The target was Protein yippee-like, from Bilateria, possibly just one domain of the full protein. The antibody Fv in this run sat on a patch of strands and adjoining loops, where charged and polar side chains lie beside a cluster of leucines.

Target sequence: QPRLTRGATFRSYLPRCHRTYSCVHCRAHLAKHDELISKSFQGSHGRAYLFNSVVNVGCGPAEQRLLLTGLHSVADIFCESCKTTLGWKYEQAFETSQKYKEGKYIIEMSHMVKDNGWD

Starting antibody: VH: EVQLVQSGAEVKKPGSSVKVSCKASGGSFRNSTFSWVRQAPGQGLEWMGGIILILGTTNYAQKFQGRVTITADESTSTAYMELSSLRSEDTAVYYCARNNLKGYYINLGIMSWGQGTLVTVSS VL: NFMLTQPHSVSESPGKTVTISCTRSSGSIGLNSVYWYQQRPGSAPTTVIYRTTYRPSGVPDRFSGSIDSSSNSASLTISGLKTEDEADYYCQSFDFSLLVGVFGGGTKLTVL

In silico complex, binder last:
């Protein structure tokens, strides 16, 4: 069933029948499991997942970072509702083999919980 | 807790070379970035170069290009800096400096400093 | 390459607040991160701010870092000054495509 958070700053609804991830702090919906590209990333606080799209997420300013896979420009992302830091968005990848990440989102596992559809 | 212990003070003649060692403990050696920073008497900090172990790359400040060689030995957890063709102007304290990979991105700043090695170049 | 410009010296009374600036000559200071180091006389430097605004464990919360994008500068702010804060302070910033780091000229803080 659809689940909405009353009085929150949520801007989007995720269908109940999909497996979803929510903010660990405020339970705002963040992403559908169907949008997961890869589980094979690392953040500052452990494992991180790469998503094609997310909801209820704000972006900070872009910053250059040297990754094992080359130079990238990334912006920190945070929960729009509670402002908890979530991960980062890839703004630009300077290596051709890495350009598939551009416009995609990393959310660290420690900042999200499995919410709907995992039963 | 990361610790960096450098080799002892050295007195060198002009034209010779010096090789300073930096033994690292704590954390993953392979996930480290090492930098070498010097400070002449009464002067500020000067970056000389660094090595990014996970990438196997080195880079040097233009001023030291051709005279400095930075290496590391994973089996002994030791970083090295060798400066050749020494002049009296090379008299300084030489610092080993370290940072570690965070997540999948590399840090070029410094989180841990060695105690410094005084190198005196005089006849 | 680029340069980082710091004031040569600053002074302030115990209990007051001081701000030390670090202005980058080219390239965005916000894109390239800033570290701040404290060096007391006769000692090796220590890191007091990493990644522009973060404090290492053990650094008092009266130390803070910030960015002003319009002036292309970073600042180290020390509130509640103590005599033990008397030291030289250096900023460092980077060019990640060239893998170089550059230090500012340093600022001597005197606590009067």
């Amino acid at each position: 069933q659809p689940r909405l958070t009353r009085g929150a700053t949520f801007r989007s609804y995720l269908p109940r029948c999909h497996r979803t991830y929510s903010c660990v702090h405020c339970r705002a919906h963040l992403a559908k499991h169907d949008e997961l590209i890869s589980k094979s990333f690392q953040g500052s606080h452990g494992r991180a997942y790469l998503f094609n799209s997310v909801v209820n997420v704000g972006c900070g300013p872009a910053e250059q970072r040297l990754l094992l896979t080359g130079l990238h420009s990334v912006a920190d992302i945070f929960c729009e509702s509670c402002k908890t830091t979530l991960g980062w968005k890839y703004e630009q990848a300077f290596e051709t083999s890495q350009k598939y990440k551009e416009g995609k989102y990393i959310i660290e596992m420690s900042h999200m919980v499995k919410d709907n559809g995992w039963d | 807790e990361v610790q960096l212990v450098q080799s002892g003070a050295e007195v060198k003649k002009p034209g010779s070379s010096v090789k300073v060692s930096c033994k690292a403990s704590g954390g993953s050696f392979r996930n480290s970035t090492f930098s070498w920073v010097r400070q002449a008497p009464g002067q500020g900090l000067e970056w000389m170069g660094g090595i990014i172990l996970i990438l196997g790359t080195t880079n040097y400040a233009q001023k030291f290009q051709g005279r400095v060689t930075i290496t590391a030995d994973e089996s002994t957890s030791t970083a090295y800096m060798e400066l050749s063709s020494l002049r009296s102007e090379d008299t300084a304290v030489y610092y080993c400096a370290r940072n570690n990979l965070k997540g999948y991105y590399i840090n070029l700043g410094i989180m841990s400093w060695g105690q410094g090695t005084l190198v005196t170049v005089s006849s | 390459n680029f340069m980082l410009t710091q004031p040569h010296s600053v002074s302030e009374s115990p209990g007051k607040t001081v701000t030390i600036s670090c202005t980058r000559s080219s390239g965005s200071i916000g894109l390239n991160s800033v570290y701040w180091y404290q060096q007391r006389p006769g000692s090796a430097p220590t890191t007091v701010i990493y990644r522009t605004t973060y404090r290492p464990s053990g650094v008092p919360d009266r130390f803070s870092g910030s960015i002003d994008s319009s002036s292309n500068s970073a600042s180290l702010t020390i509130s509640g000054l103590k005599t033990e804060d008397e030291a030289d302070y250096y900023c460092q910033s980077f060019d990640f495509s060239l893998l170089v780091g550059v230090f500012g000229g340093g600022t001597k803080l005197t606590v009067l």

Every structure and outcome here was computed, and none was confirmed by experiment. Antibody residues are marked HC (heavy chain) or LC (light chain) and numbered sequentially along each chain; unmarked residues are the target's.

At the start, HC I106 and LC L31 made backbone hydrogen bonds to L66 and Q64, respectively. HC I54 and HC L55 rested on L68, and LC R51 formed salt bridges with E63 and D76. Each mutant was compared with the parent sequence, meaning the best design up to that point.

The first mutant combined I to Y at HC position 54 with S to R at LC position 33. Versus the parent sequence, it was predicted to be about as good a binder, and it was not kept. The tyrosine lay on L68 as isoleucine had. The arginine gained a salt bridge to E63 but sat near the positive R65, so attraction and repulsion may have cancelled.

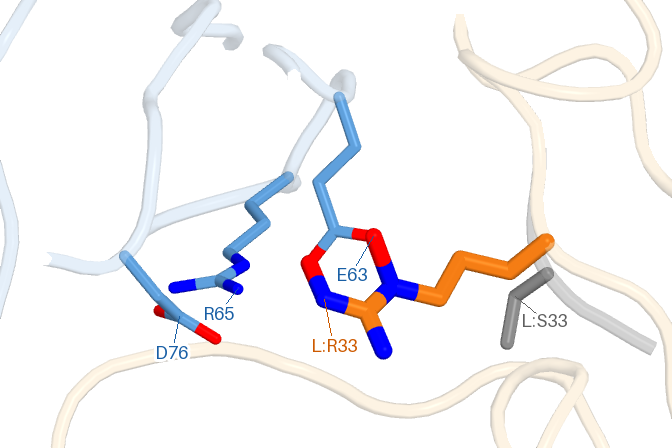
S to R at LC position 33 near E63, R65 and D76, with the old side chain gray, the new one orange and target residues blue. The close-ups each come from a single predicted structure, whose polar contacts are dashed; the discussion ignores those that don't recur across predictions.

The thing to know about G to E at HC position 103 is that it greatly weakened the predicted interaction. This CDR-H3 glycine had grazed G43 and S44. The glutamate could not be placed reliably, so lack of room is only a guess.

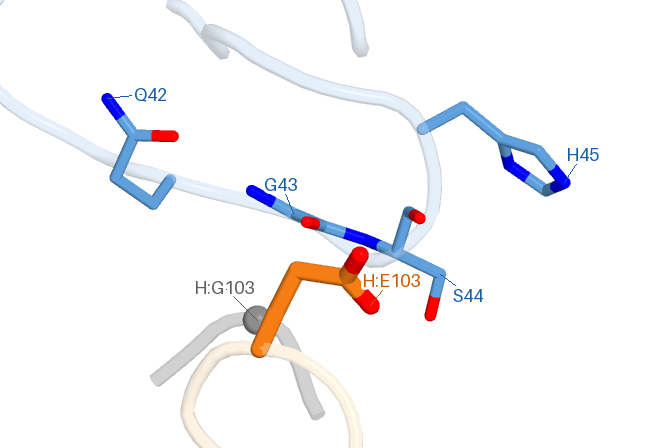
G to E at HC position 103, with Q42, G43, S44 and H45.

The mutant with L to R at LC position 31 was predicted to bind more strongly, and it became the parent sequence. This CDR-L1 residue kept its backbone bond to Q64, while its packing moved from E63 to Q64. New hydrogen bonds joined LC N32 to Q64 and LC S33 to E63, and LC F96 reached L66, although LC R51 lost its bridge to E63. A polar residue may have helped the loop settle against this polar stretch.

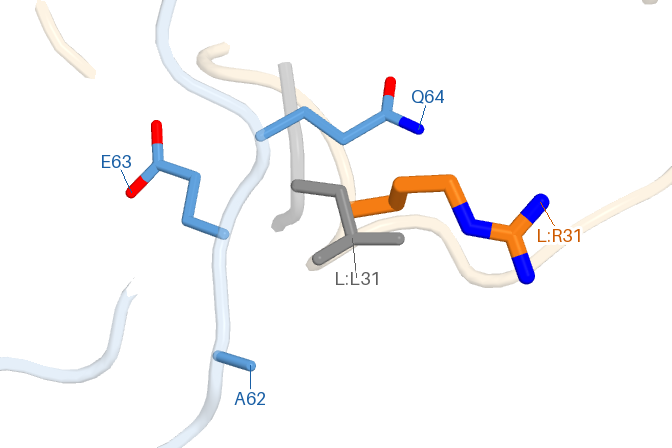
L to R at LC position 31, with A62, E63 and Q64.

Y to L at HC position 104 was expected to weaken the complex severely. The tyrosine had nestled against G43, R65, L67 and W88 and hydrogen-bonded to R65. Leucine instead touched Q42 and made a backbone bond to L68, apparently a poor exchange for the ring and its hydroxyl.

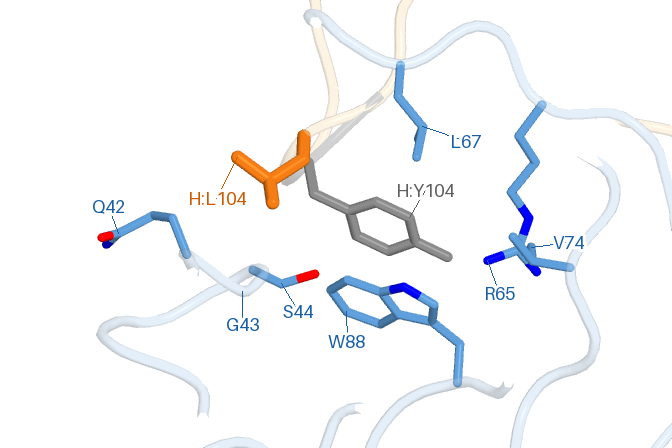
Y to L at HC position 104, with Q42, R65, L67 and W88.

Next came R to S at LC position 31 with F to L at LC position 96. All told, predicted binding was about the same, and the parent sequence stayed. Serine gave up the packing on Q64 but held the backbone bond, suggesting that arginine's charge was not essential. The leucine kept Q64 and L71 as neighbors and traded L66 for R65.

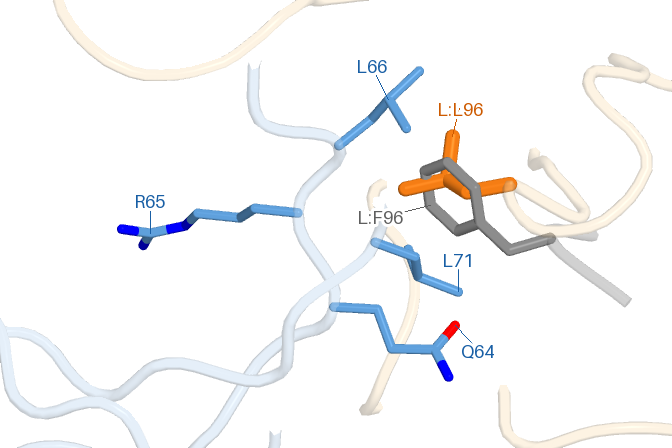
F to L at LC position 96, with Q64, R65, L66 and L71.

Versus the parent sequence, the mutant pairing G to R at LC position 30 with L to I at LC position 99 was modelled as the weaker binder. Where glycine had skimmed A62 and E63, arginine leaned on P61, and the isoleucine newly reached L66. However, the LC N32 and LC S33 hydrogen bonds disappeared and LC F96 left L66, losses that may have outweighed the gains.

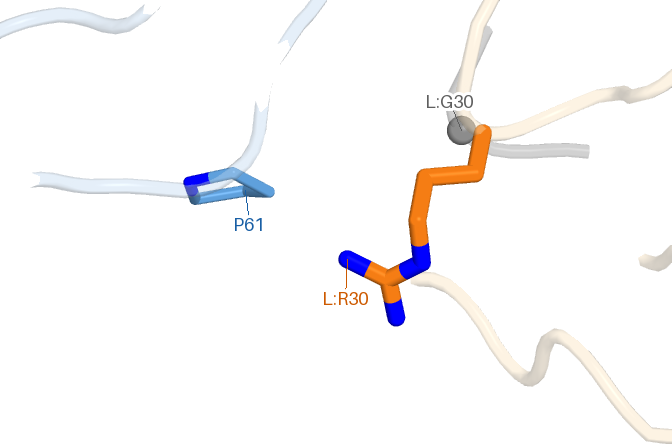
G to R at LC position 30, with P61.

G to T at HC position 103 sharply weakened the modelled interaction. Threonine pressed on S44, which glycine had only brushed. Since glutamate had also fared badly, the loop may need glycine's small size or its unusual backbone freedom.

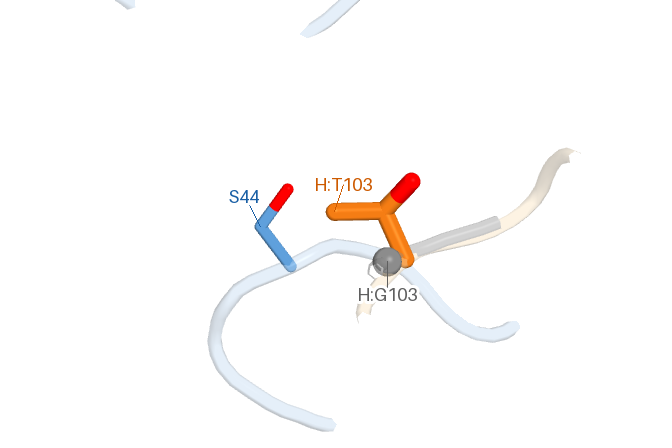
G to T at HC position 103, with S44.

The mutant with only G to R at LC position 30 was predicted to bind less strongly. The arginine hardly reached E63, and although LC L99 picked up L66, the LC N32 and LC S33 hydrogen bonds vanished again. This mutation was thus enough to remove them, perhaps by reshaping CDR-L1.

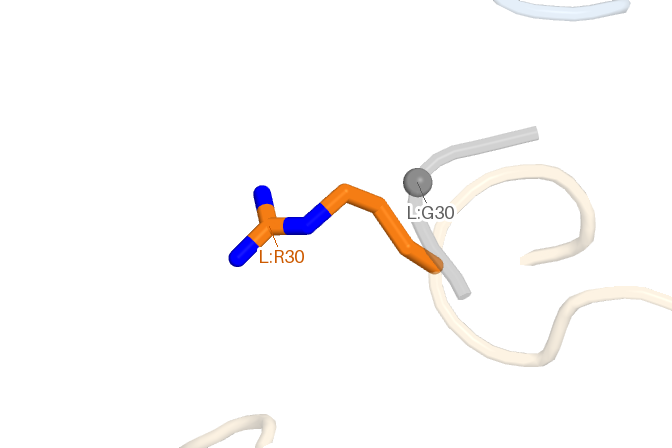
G to R at LC position 30, with no target residue near enough to draw.

On its own, F to L at LC position 96 was expected to leave the complex about as stable, and it was not adopted. This CDR-L3 residue again exchanged L66 for R65 while staying on Q64 and L71, and LC S33 lost its bond to E63. An aromatic ring seemed optional here.

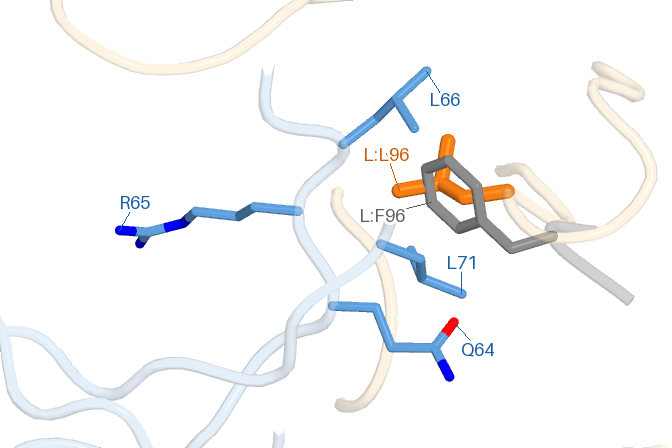
F to L at LC position 96, beside Q64, R65, L66 and L71.

The mutant with L to M at HC position 101 was predicted to bind the target more strongly, and it became the parent sequence. Leucine had made no lasting contact, whereas methionine lay against L68. Its longer, flexible chain plausibly reached a hydrophobic surface that branched leucine could not.

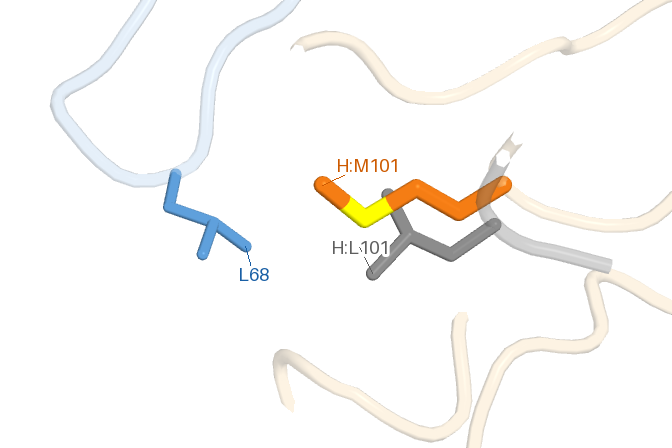
L to M at HC position 101, with L68.

Versus this parent sequence, F to W at LC position 96 was predicted to give a much weaker binder. Tryptophan touched Q64, L66 and L71 just as phenylalanine had, and LC L99 gained L66. But Q64 lost its packing with LC R31 and its bond to LC N32, and HC Y105 came off L67. The bulkier ring may have pushed other residues out of place.

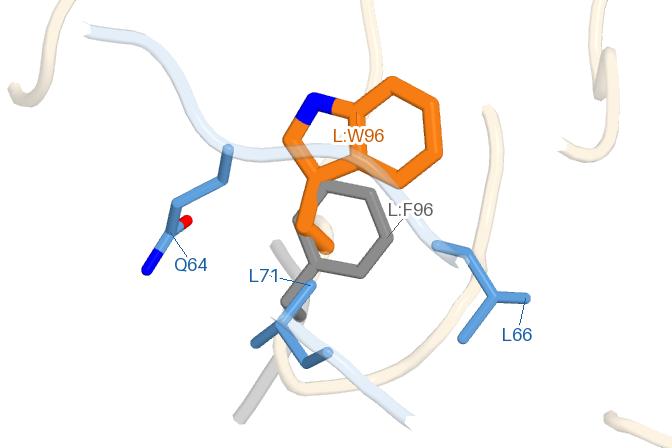
F to W at LC position 96, with Q64, L66 and L71.

The thing to know about Y to Q at HC position 105 plus L to W at HC position 108 is that the pair greatly weakened the computed interaction. Glutamine kept tyrosine's contacts with R65 and L67, while tryptophan lost leucine's faint touch on L66. HC Y104 shifted from R65 toward Q42 and the L68 backbone, and HC L55 left L68. That rearrangement may explain the drop, but neither mutation can be singled out.

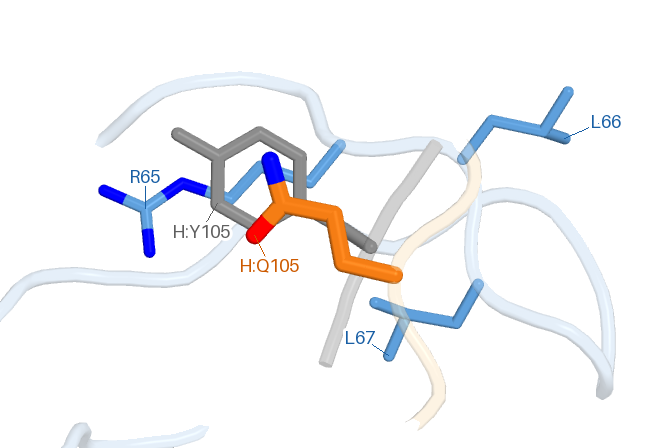
Y to Q at HC position 105, with R65, L66 and L67.

The mutant with N to E at HC position 99 and I to M at HC position 106 was expected to bind more strongly, and both mutations entered the parent sequence. Neither residue at HC position 99 touched the target steadily. Methionine kept the backbone bond to L66 but lost isoleucine's packing there, and HC L55 left L68. The benefit may have been indirect: HC Y104 gained a hydrogen bond to D76, and LC R51 no longer sat near the like-charged R65.

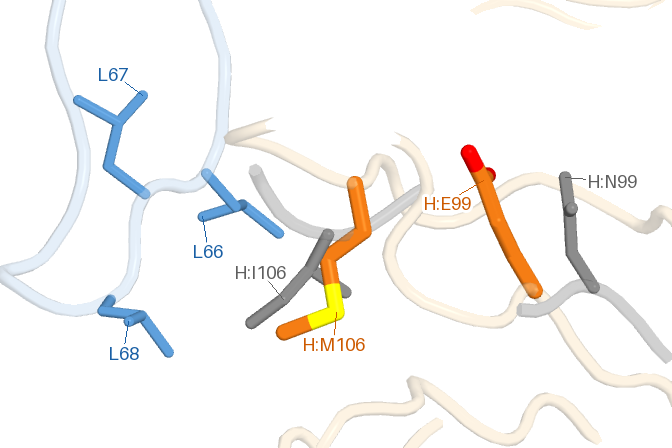
I to M at HC position 106 and N to E at HC position 99, with L66, L67 and L68.

In this new background, F to L at LC position 96 was expected to leave binding essentially unchanged, so phenylalanine stayed. Leucine once more swapped L66 for R65. It also added a backbone hydrogen bond to Q64, and LC N32 settled against that residue, with no evident net benefit.

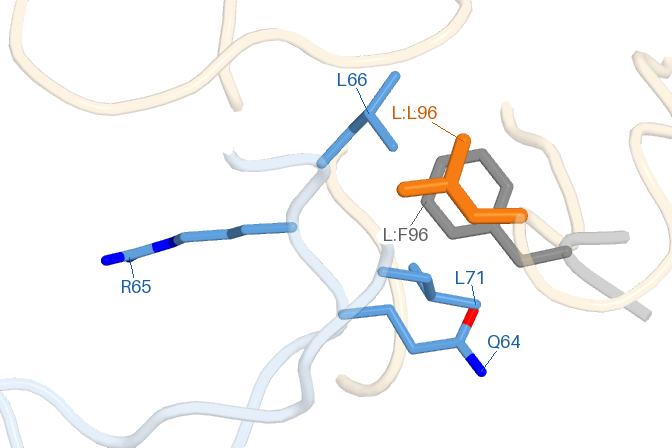
F to L at LC position 96, among Q64, R65, L66 and L71.

All told, the mutant with Y to F at HC position 104 was predicted to bind far more weakly. The ring still lay on L67 and W88, but the hydrogen bonds to R65 and D76 and the contact with V74 were gone, while HC L55 gained L66. Because phenylalanine lacks only the hydroxyl, that group looked like a key anchor.

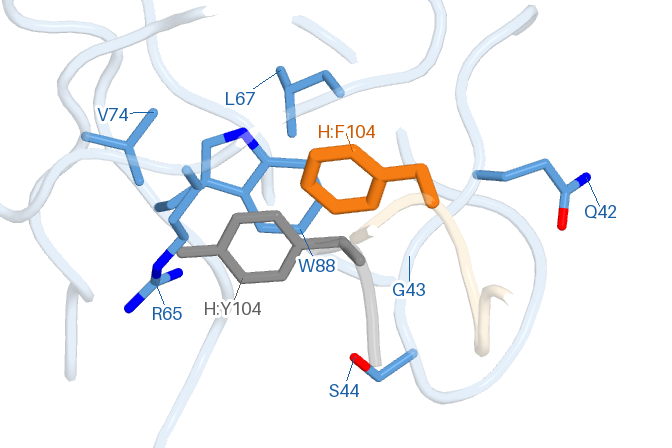
Y to F at HC position 104, with R65, L67, V74 and W88.

Versus the parent sequence, M to I at HC position 106 with F to L at LC position 96 was computed to make a far weaker binder. Isoleucine kept the backbone bond and regained packing on L66, and leucine made its usual trade of L66 for R65, so the contacts do not explain the loss. Since the LC mutation alone had been neutral, the likely cause was removing methionine, by itself or in this combination.

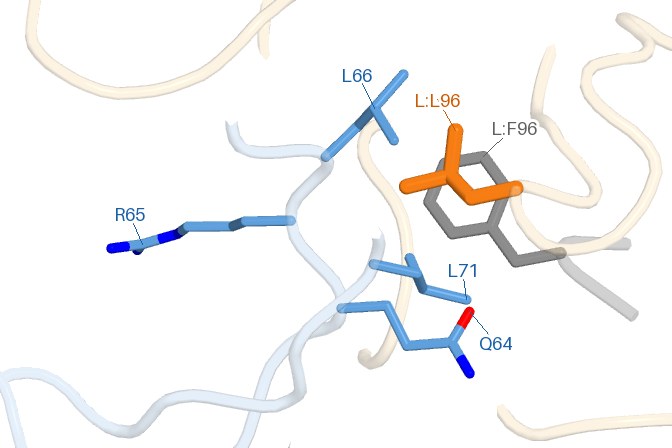
F to L at LC position 96, shown with Q64, R65, L66 and L71.

F to M at LC position 96 weakened the predicted interaction. Methionine held Q64 and L71 but released L66. HC L55 and HC M106 took up L66, the latter also reaching L67, yet HC M101 lost L68 and HC Y104 lost both V74 and its bond to D76. A more flexible side chain may have braced the interface less well than phenylalanine or leucine.

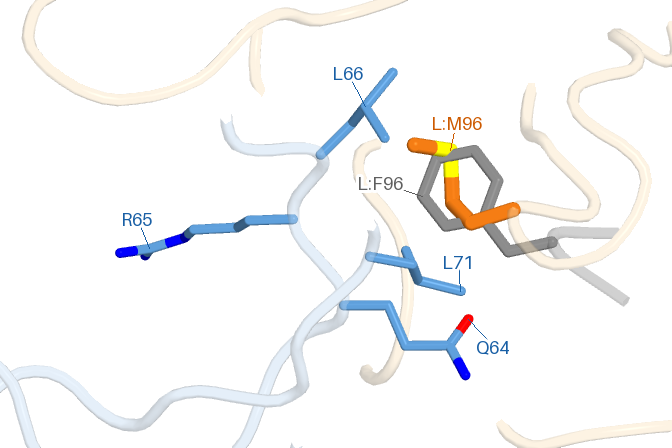
F to M at LC position 96, with Q64, R65, L66 and L71.

The best design carried L to R at LC position 31, together with N to E at position 99, L to M at position 101 and I to M at position 106 of the HC. It was predicted to bind far better than the starting antibody, with a confidently modelled interface.

Final antibody: VH: EVQLVQSGAEVKKPGSSVKVSCKASGGSFRNSTFSWVRQAPGQGLEWMGGIILILGTTNYAQKFQGRVTITADESTSTAYMELSSLRSEDTAVYYCARENMKGYYMNLGIMSWGQGTLVTVSS VL: NFMLTQPHSVSESPGKTVTISCTRSSGSIGRNSVYWYQQRPGSAPTTVIYRTTYRPSGVPDRFSGSIDSSSNSASLTISGLKTEDEADYYCQSFDFSLLVGVFGGGTKLTVL

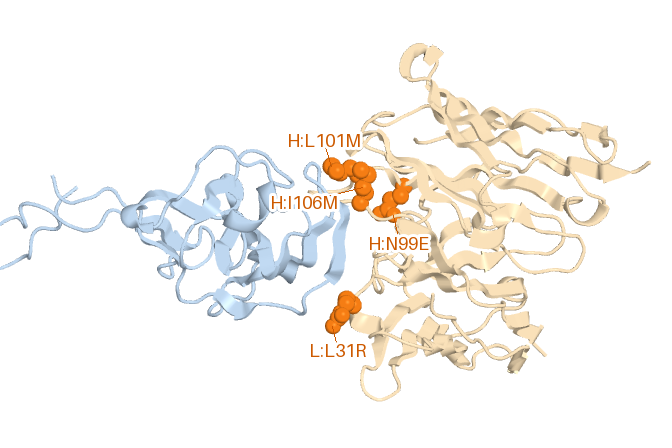
The whole final complex, with the target pale blue, the antibody pale orange and side chains that differ from the start as orange spheres.

For this target, the predictions favored a binder that paired its backbone with Q64 and L66, through LC position 31 and HC position 106. They preferred a polar residue at the former (arginine, though serine held up in a double mutant) and methionine at the latter, alongside HC E99, whose own contribution was never isolated. HC position 104 called for tyrosine, with its ring on L67, V74 and W88 and hydrogen bonds to R65 and D76. The target's leucines suited hydrophobic partners: methionine at HC position 101 for L68, and phenylalanine or leucine at LC position 96 for L71.

The predictions argued against replacing the glycines at HC position 103 and LC position 30, putting tryptophan or methionine at LC position 96, or combining glutamine at HC position 105 with tryptophan at HC position 108.